Target, a bacterial phosphoesterase: MRIGIVSDTHNNLENCRQIVDLFNEARVESVIHTGDITQSKTIDVFSELQMPMVGVFGNNDVERESLNVAMDRHGFSFIDPPLTLEWFSRRLVVVHDPLQLQELDTAEYDVVIHGHTHRQIIEYRGEKLTFNPGECAGIMKGFNAIGILDLNDLSPQILTF

Starting design, a 63-residue minibinder: MFNFKDVEYFRIYQYDPNILYIEFFDKDGEIIYVAVELEADSPEEYDEKVEELIEELRRRLRR

Computed backbone of the complex, before any changes:
């Protein structure tokens, strides 16, 4: 099972269109968005994904009513962190701010995914992965990134743009 | 001196284009911090080199 991971899009619609093309071309089975979306127009762009998307709200996702309306219209499911998943016999936890991990027993998860810092993080402790793909807000040229994670062996693929 | 058998976990992050920063930790804290420049002719080649480096580091961690 290969999944797509994206973070901190901050309503950069041009980047979001490219993200959609990248995930559709890669044919990932599902997409996780780690938050800081931040507007319903971004959700409308992600409606062109050929696979489901789930995620968590970030600290800048304050337009909750419009975001939830857009998500309901397109069948997406976002919640306040943490989001826990069990996919391909892997236990995943998704937060936005890595400080939110302090309230969790991360040892019970195979994969920890976060955003917020706008910095790519790839950390292995034994076979356990902590991952932030980086940002897609366009703050720094050449540093937009998404991840594709193979849940079979927890290997990440990084796609920078 | 650095000895990879002492490594408990590692963390990779990127601050600059084509440069990876790698922190290696033992059970007591950070051992070393390394900057690795990956020369690539395309973003695709760069991403492939990053993946190869990650796989090599994981392999060494498993022993």
């Amino acid at each position: 099972m290969r999944i797509g991971i994206v973070s901190d899009t901050h309503n950069n619609l041009e980047n979001c269109r490219q993200i959609v093309d990248l995930f559709n071309e890669a044919r990932v089975e599902s997409v996780i968005h780690t938050g800081d979306i931040t507007q319903s127009k971004t959700i409308d762009v992600f409606s062109e994904l050929q696979m489901p998307m789930v995620g968590v709200f970030g600290n800048n996702d304050v337009e909750r009513e419009s975001l939830n309306v857009a998500m309901d219209r397109h069948g997406f499911s976002f919640i306040d962190p943490p989001l826990t998943l069990e996919w391909f016999s892997r236990r995943l936890v998704v937060v936005h701010d890595p400080l939110q991990l302090q309230e969790l027993d991360t040892a019970e998860y195979d994969v920890v995914i976060h955003g917020h810092t706008h910095r790519q993080i790839i950390e292995y402790r034994g076979e356990k992965l902590t991952f932030n793909p980086g940002e897609c807000a366009g703050i720094m040229k050449g540093f937009n990134a998404i991840g594709i994670l193979d849940l079979n062996d927890l290997s990440p693929q990084i796609l920078t743009f | 001196m650095f000895n990879f058998k002492d490594v408990e976990y590692f963390r990779i992050y990127q601050y600059d284009p084509n440069i990876l920063y790698i922190e290696f930790f033992d059970k007591d804290g950070e051992i070393i911090y390394v900057a690795v420049e990956l020369e690539a002719d395309s973003p695709e080649e760069y991403d492939e080199k990053v993946e190869e480096l990650i796989e090599e580091l994981r392999r060494r961690l498993r022993r």

The site lay near the target's C-terminus. The binder's first strand paired with a target strand, F10 and I12 making backbone hydrogen bonds to target Y124 and I122, while binder R11 formed a salt bridge with target E123. The following loop reached target F143, and the binder's first helix ran alongside the target segment from D153 to T160. Throughout, residues numbered above 100 are the target's, and the rest are the binder's.

All structures and outcomes here came from computational predictions assessed at the interface, and none was measured. Each round tested one mutation on the working design, the best sequence up to that point.

## Round 1: P17→F

The binder with P17→F was predicted to bind far more avidly than the starting design. Proline in this loop had rested against target F143 alone, whereas phenylalanine reached both M140 and F143, a nonpolar pair well suited to an aromatic ring. Nearby, Q14 gained a backbone hydrogen bond with target Q120, extending the strand pairing, and Y15 traded its side-chain contacts with R119 for a backbone bond. The mutation entered the working design.

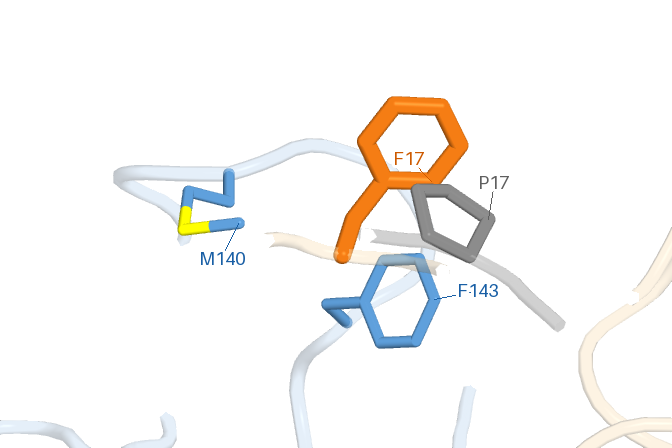
P17→F beside target M140 and F143, with the old side chain gray, the new one orange and target residues blue. Each close-up shows one of several predicted models, with close polar atoms joined by dashes; the text counts only contacts that most of the models share.

## Round 2: E51→P

With E51→P, the binder was expected to bind worse. In the helix, E51 had lain against target Q157 and hydrogen-bonded to the backbone of I158. Proline kept neither contact, and D47 also lost touch with I158. Lacking a backbone NH, proline may have disturbed the helix as well. E51 stayed.

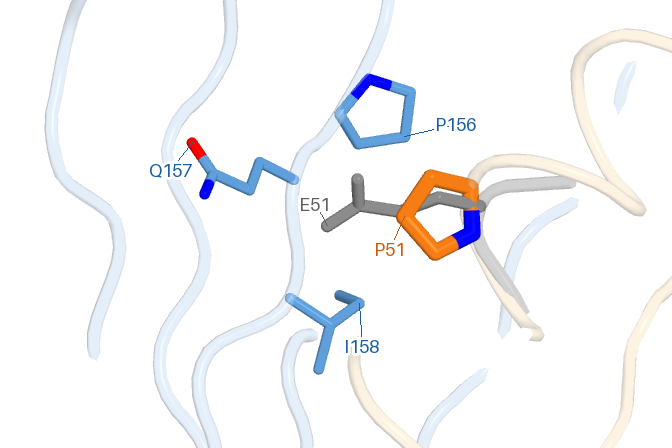
E51→P near target P156, Q157 and I158.

## Round 3: N18→Y

After N18→Y, predicted binding was comparable to that of the working design. The loop asparagine had only grazed target F143, and tyrosine settled against neighboring G142 instead. The larger ring apparently exchanged one modest contact for another, and it was not adopted.

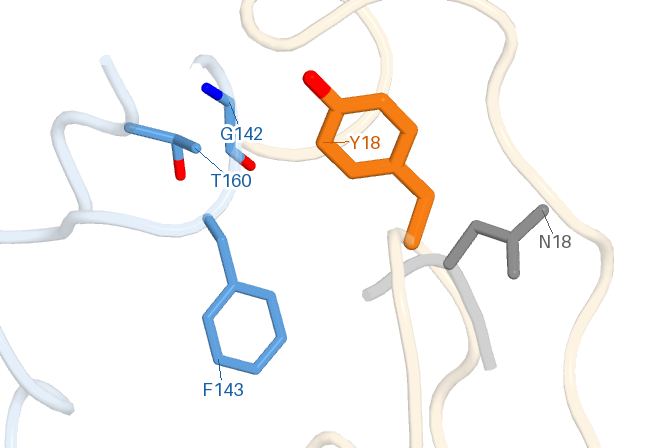
N18→Y with target G142, F143 and T160.

## Round 4: Y9→W

In the prediction, Y9→W made binding weaker. Both rings lay against target E123 and R125 from the binder's first strand, so the local contacts did not explain the decline. Farther away, F17 lost M140 and Y46 lost its hydrogen bond to Q120, suggesting that the bulkier indole shifted the binder's seating. Tyrosine was retained.

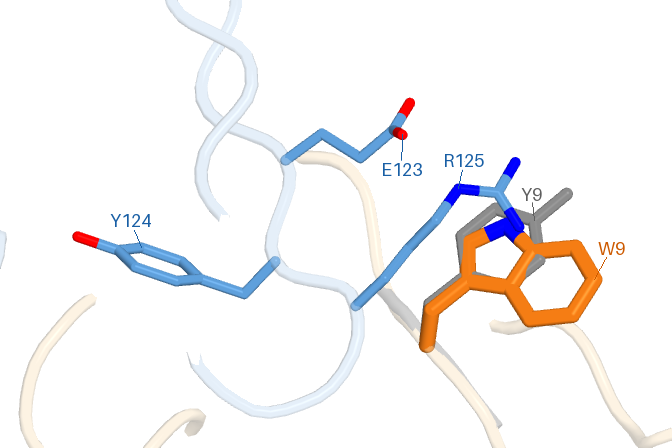
Y9→W across from target E123, Y124 and R125.

## Round 5: Y9→F

The modelled Y9→F variant behaved as a binder equivalent to the working design. Phenylalanine preserved the contacts with target E123 and R125, so the tyrosine hydroxyl seemed dispensable. F17 again lost M140, which made that loss alone an unlikely explanation for the tryptophan result. The working design was unchanged.

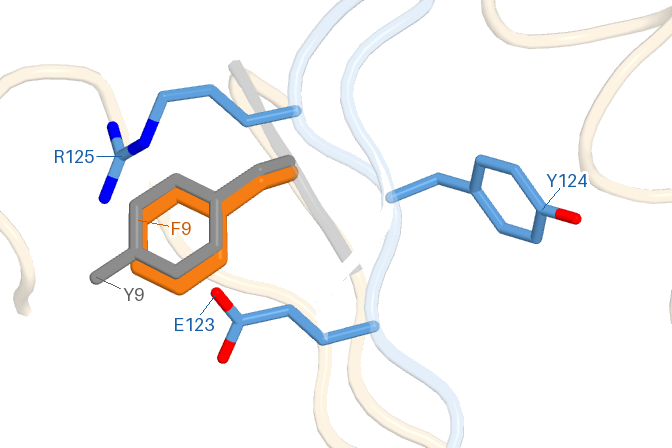
Y9→F beside target E123, Y124 and R125.

## Round 6: E51→W

The E51→W variant bound far worse, according to the computation. Tryptophan left target Q157 and I158 for D153, S155 and P156. Meanwhile, on the strand, R11 lost I121 and Q14 lost its backbone pairing with Q120. Accommodating the large ring on the helix probably pulled the strand out of place, outweighing the new contacts. The mutation was discarded.

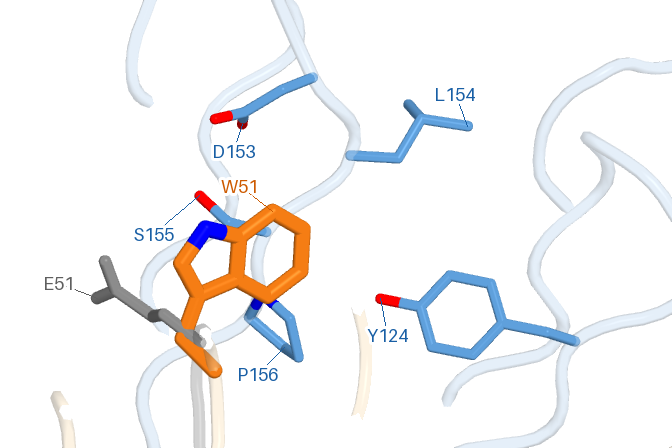
E51→W, with the old binder laid onto the new pose, near target Y124 and D153 to P156.

## Round 7: D47→E

The binder carrying D47→E was expected to bind more avidly than the working design. Glutamate kept this helix position's contact with target L159 and its hydrogen bonds to T160, though it no longer nestled against I158 or T160. A turn away, P43 moved from T160 to G142 and F143, while Y15 lost its bond to R119 and E51 its contact with Q157.

The extra methylene may have let the helix settle toward F143 without breaking its polar tether. E47 joined F17 in the working design.

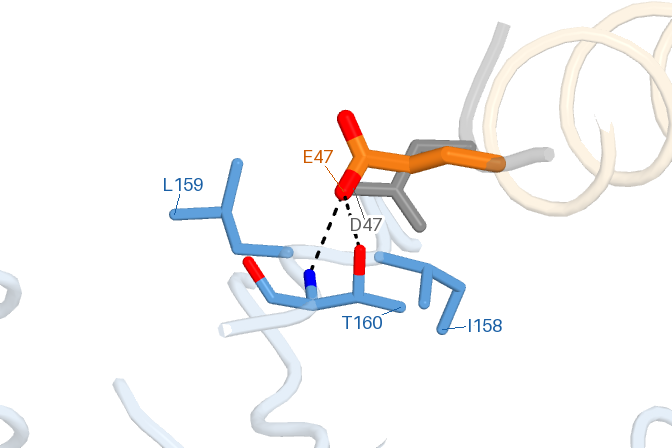
D47→E alongside target I158, L159 and T160.

## Round 8: Y9→G

With Y9→G, the binder was predicted to bind about equally well. Removing the ring gave up its packing against target E123 and R125, leaving only glancing contact with Y124 and R125. Binder E8 gained a backbone hydrogen bond with G126 and Q14 reached R119, although R11 came near the like-charged R125. Longer strand pairing may have offset the missing side chain. Y9 remained.

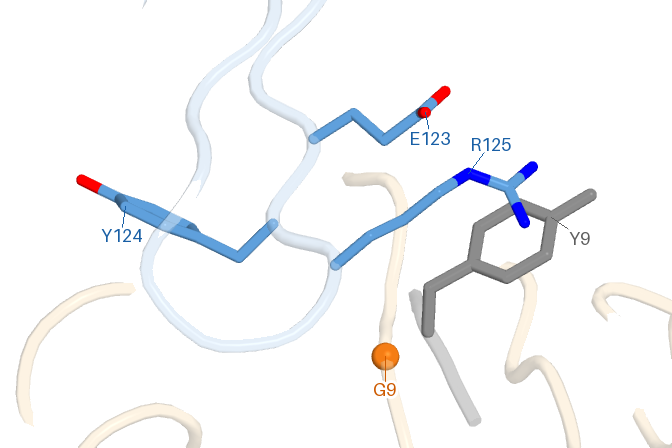
Y9→G opposite target E123, Y124 and R125.

## Round 9: Y9→F

When Y9→F was tried on the design containing E47, computed binding was again comparable. The ring met target E123 and R125 just as tyrosine had, and no other contact changed. The hydroxyl thus appeared unimportant in both backgrounds. The mutation was not carried forward.

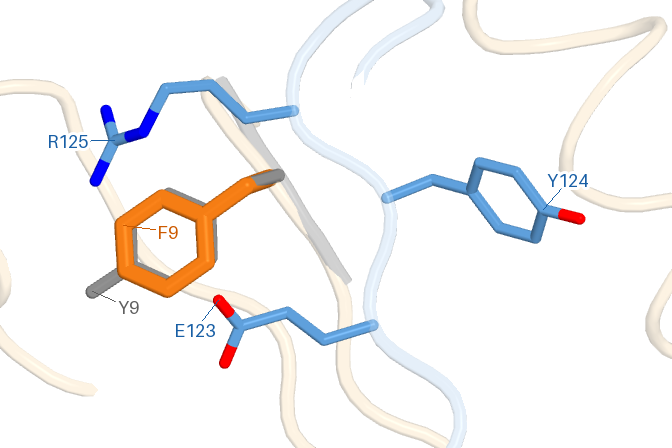
Y9→F next to target E123, Y124 and R125.

## Round 10: I54→Y

As modelled, I54→Y weakened binding. Isoleucine had fitted from the helix against nonpolar target I122 and P156. Tyrosine kept those, added Y124 and L129, and hydrogen-bonded to the backbone of L154. However, R58 lost its salt bridge with E127. The ring may have crowded its neighbors, at a cost that additional contacts did not repay. I54 was kept.

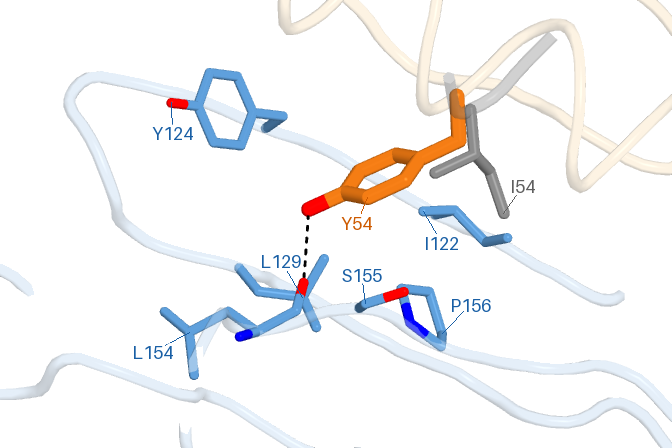
I54→Y among target I122, Y124, L129, L154 and P156.

## Round 11: Y46→S

Variant Y46→S behaved in the prediction as a severely compromised binder. This helix tyrosine had spanned target Q120 and F143 and hydrogen-bonded to Q120. Serine made no lasting contact with the target, and Q14 lost its hold on Q120 too. The long aromatic side chain therefore seemed to brace the end of the paired strand, and it stayed in the working design.

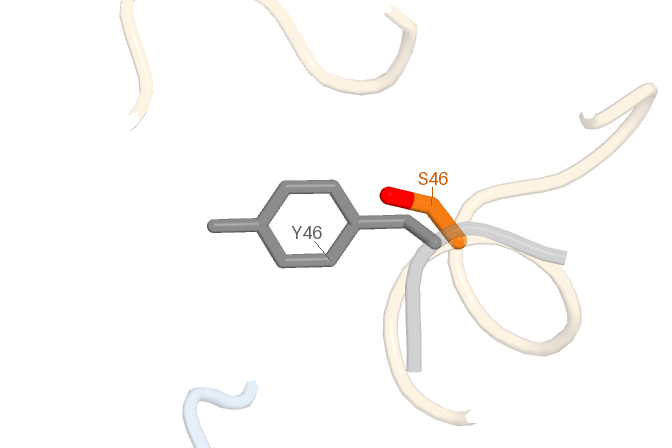
Y46→S, with the old binder laid onto the new pose and no target residue close enough to draw.

## Round 12: N18→E

The N18→E variant was computed to bind far worse. In the working design, N18 now sat against target F143. Glutamate fell away from it, and P43 and Y46 also lost F143. Since tyrosine had been tolerated here, albeit before D47→E, a negative charge beside this nonpolar patch was a likelier cause than size. The mutation was dropped.

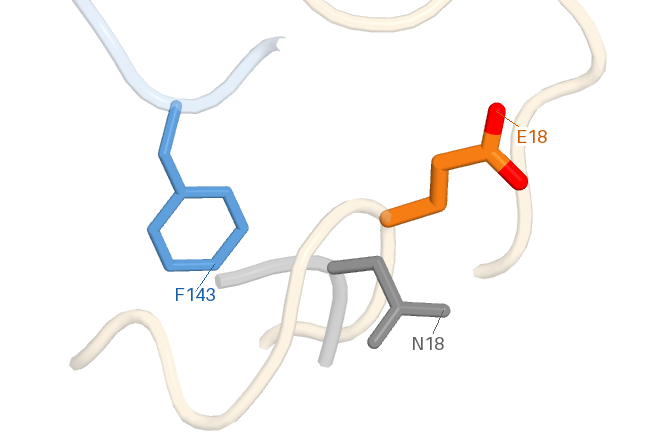
N18→E near target F143.

## Round 13: R58→Q

The binder with R58→Q was predicted to bind less avidly than the working design. Glutamine maintained the helix's contact with target Y124 and its bond to the D153 backbone, even adding a hydrogen bond to Y124 and contact with S155. Being neutral, it could not replace the salt bridge to E127, and R62 lost its own bridge there too. Charge pairing was probably the missing ingredient, and R58 was retained.

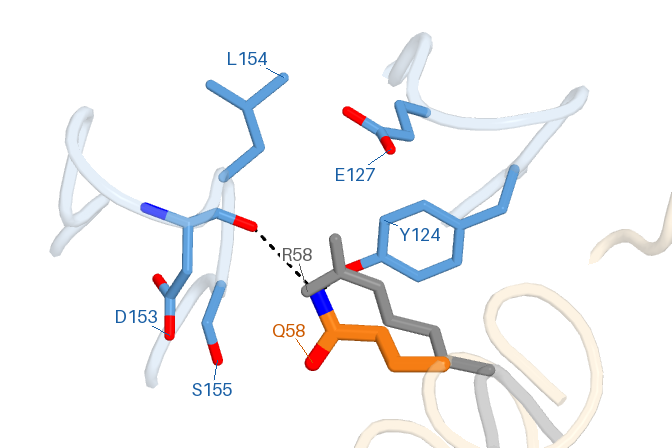
R58→Q with target Y124, E127, D153, L154 and S155.

## Round 14: D16→H

With D16→H, the binder was expected to bind worse. The loop aspartate had only brushed target R119, and histidine found no consistent partner. So small a change in contact explained little, though aspartate may have offered longer-range attraction to the arginine or helped shape the loop. D16 stayed.

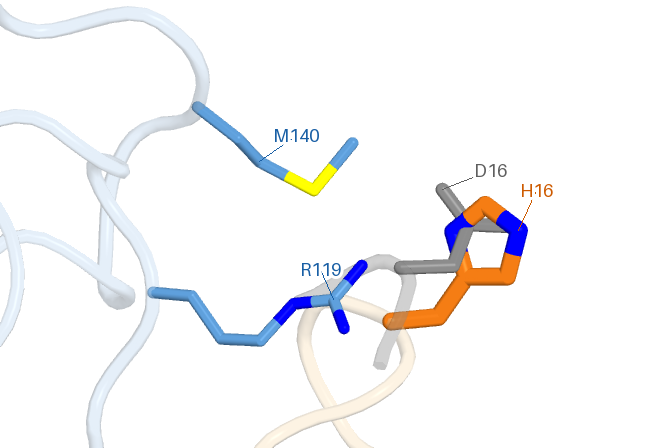
D16→H near target R119 and M140.

## Round 15: I12→L

After I12→L, predicted binding was much poorer. Leucine kept the backbone pairing with target I122 and added side-chain contact there. Yet Q14 lost a hydrogen bond to the Q120 backbone, N18 left F143, and P43 left G142. Isoleucine branches at its β-carbon and favors strands, so moving the branch outward may have altered the strand's shape or fit. The mutation was rejected.

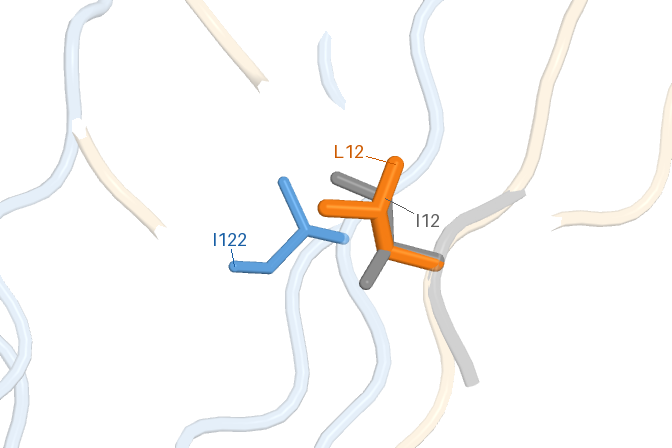
I12→L opposite target I122.

## Round 16: D16→S

In the computation, D16→S made binding weaker. Serine skimmed target R119, as aspartate had, and also F143. Elsewhere, P43 lost G142 and F143, and Q14 lost a bond to the Q120 backbone. Both a larger and a smaller replacement had now fallen short, suggesting a role for the carboxylate itself. Aspartate was kept.

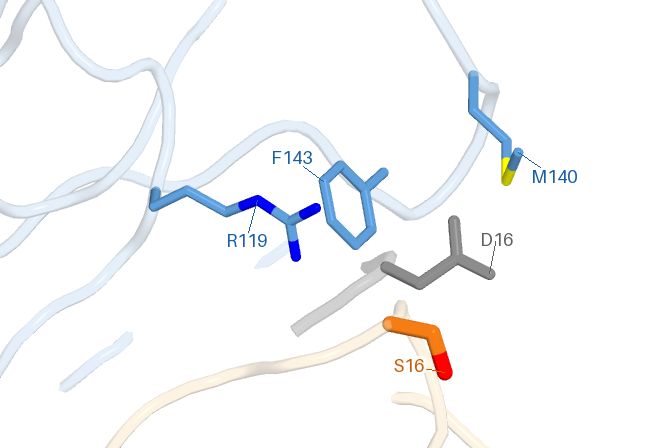
D16→S with target R119, M140 and F143.

## Round 17: Y46→L

The modelled Y46→L variant behaved as a greatly impaired binder. Leucine held neither target Q120 nor F143, Q14 lost its hydrogen bonds to Q120, and F17 slipped off M140. Taken with serine, this suggested that neither a hydroxyl nor nonpolar bulk sufficed without tyrosine's reach and flat ring. Y46 remained.

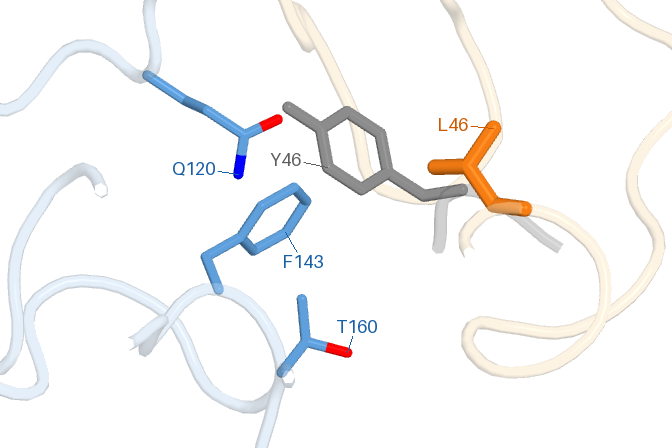
Y46→L near target Q120, F143 and T160.

## Round 18: R11→M

The R11→M variant bound far worse, by prediction. Methionine lay across target I121 and E123 much as arginine had, but could not form the salt bridge to E123. Along the strand, Q14 loosened its grip on Q120, and in the helix P43 lost G142. A similar shape apparently could not substitute for positive charge, and R11 was retained.

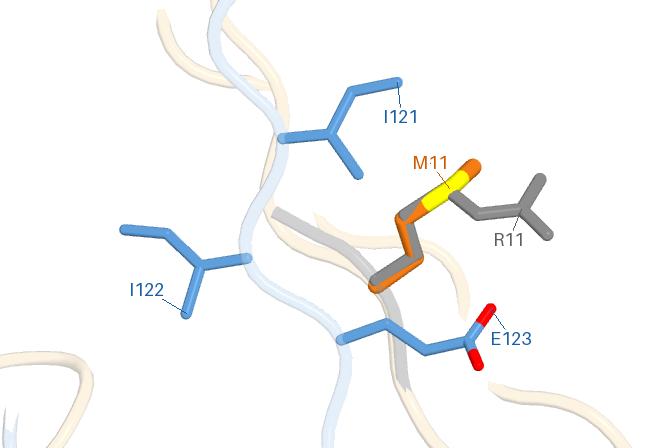
R11→M across from target I121, I122 and E123.

## Round 19: P43→V

The binder with P43→V was expected to bind much less avidly than the working design. Proline, early in the helix, had tucked against target G142 and F143, whereas valine met T160. N18 also lost F143, and Y46 no longer rested against Q120. Proline suits a helix's first turn, and its compact ring may have seated this end against the target loop. P43 stayed.

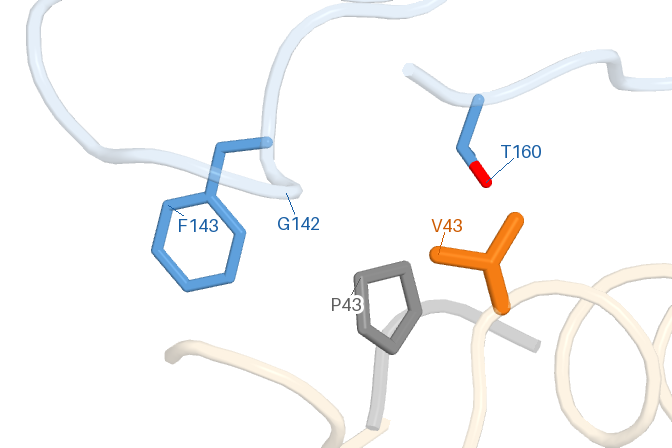
P43→V beside target G142, F143 and T160.

## The final design

The best design was the one reached in round 7, carrying P17→F and D47→E. It was predicted to bind far better than the start, with a confidently modelled interface.

Final sequence: MFNFKDVEYFRIYQYDFNILYIEFFDKDGEIIYVAVELEADSPEEYEEKVEELIEELRRRLRR

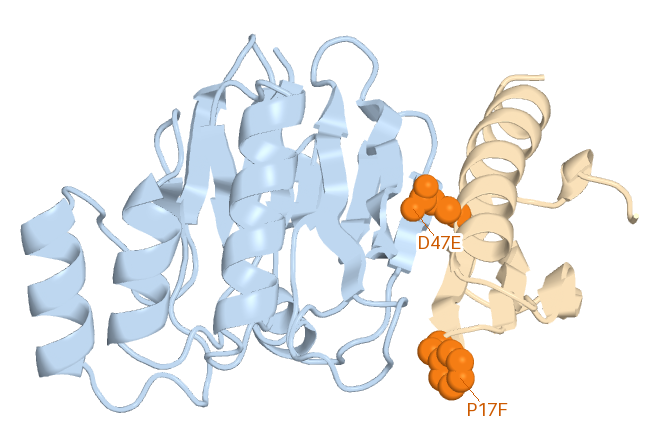
The whole final complex, with the target pale blue, the binder pale orange and the side chains that differ from the start as orange spheres.

## What the target wanted from a binder

The predictions favored a binder strand whose backbone paired with target Y124, I122 and Q120 through positions 10, 12 and 14. Along it, they preferred positively charged R11 facing E123, and β-branched isoleucine over leucine at 12. Position 9 was permissive, accepting phenylalanine or glycine, though not tryptophan.

Around target M140, G142 and F143, they favored an aromatic ring at binder position 17, compact proline at 43 and tyrosine at 46 bridging to Q120. The loop did best with aspartate at 16 and a neutral residue at 18. Along the helix, the preferences were glutamate at 47 to bond with T160, glutamate at 51, a moderately sized nonpolar side chain at 54, and arginine at 58 to pair with E127.

The predictions argued against removing those arginine salt bridges, placing an acid at 18, shortening Y46, putting proline at 51, or adding bulky rings at 51 or 54. New local contacts often failed to help when the strand pairing, the charge pairs or the cluster around target F143 loosened in exchange.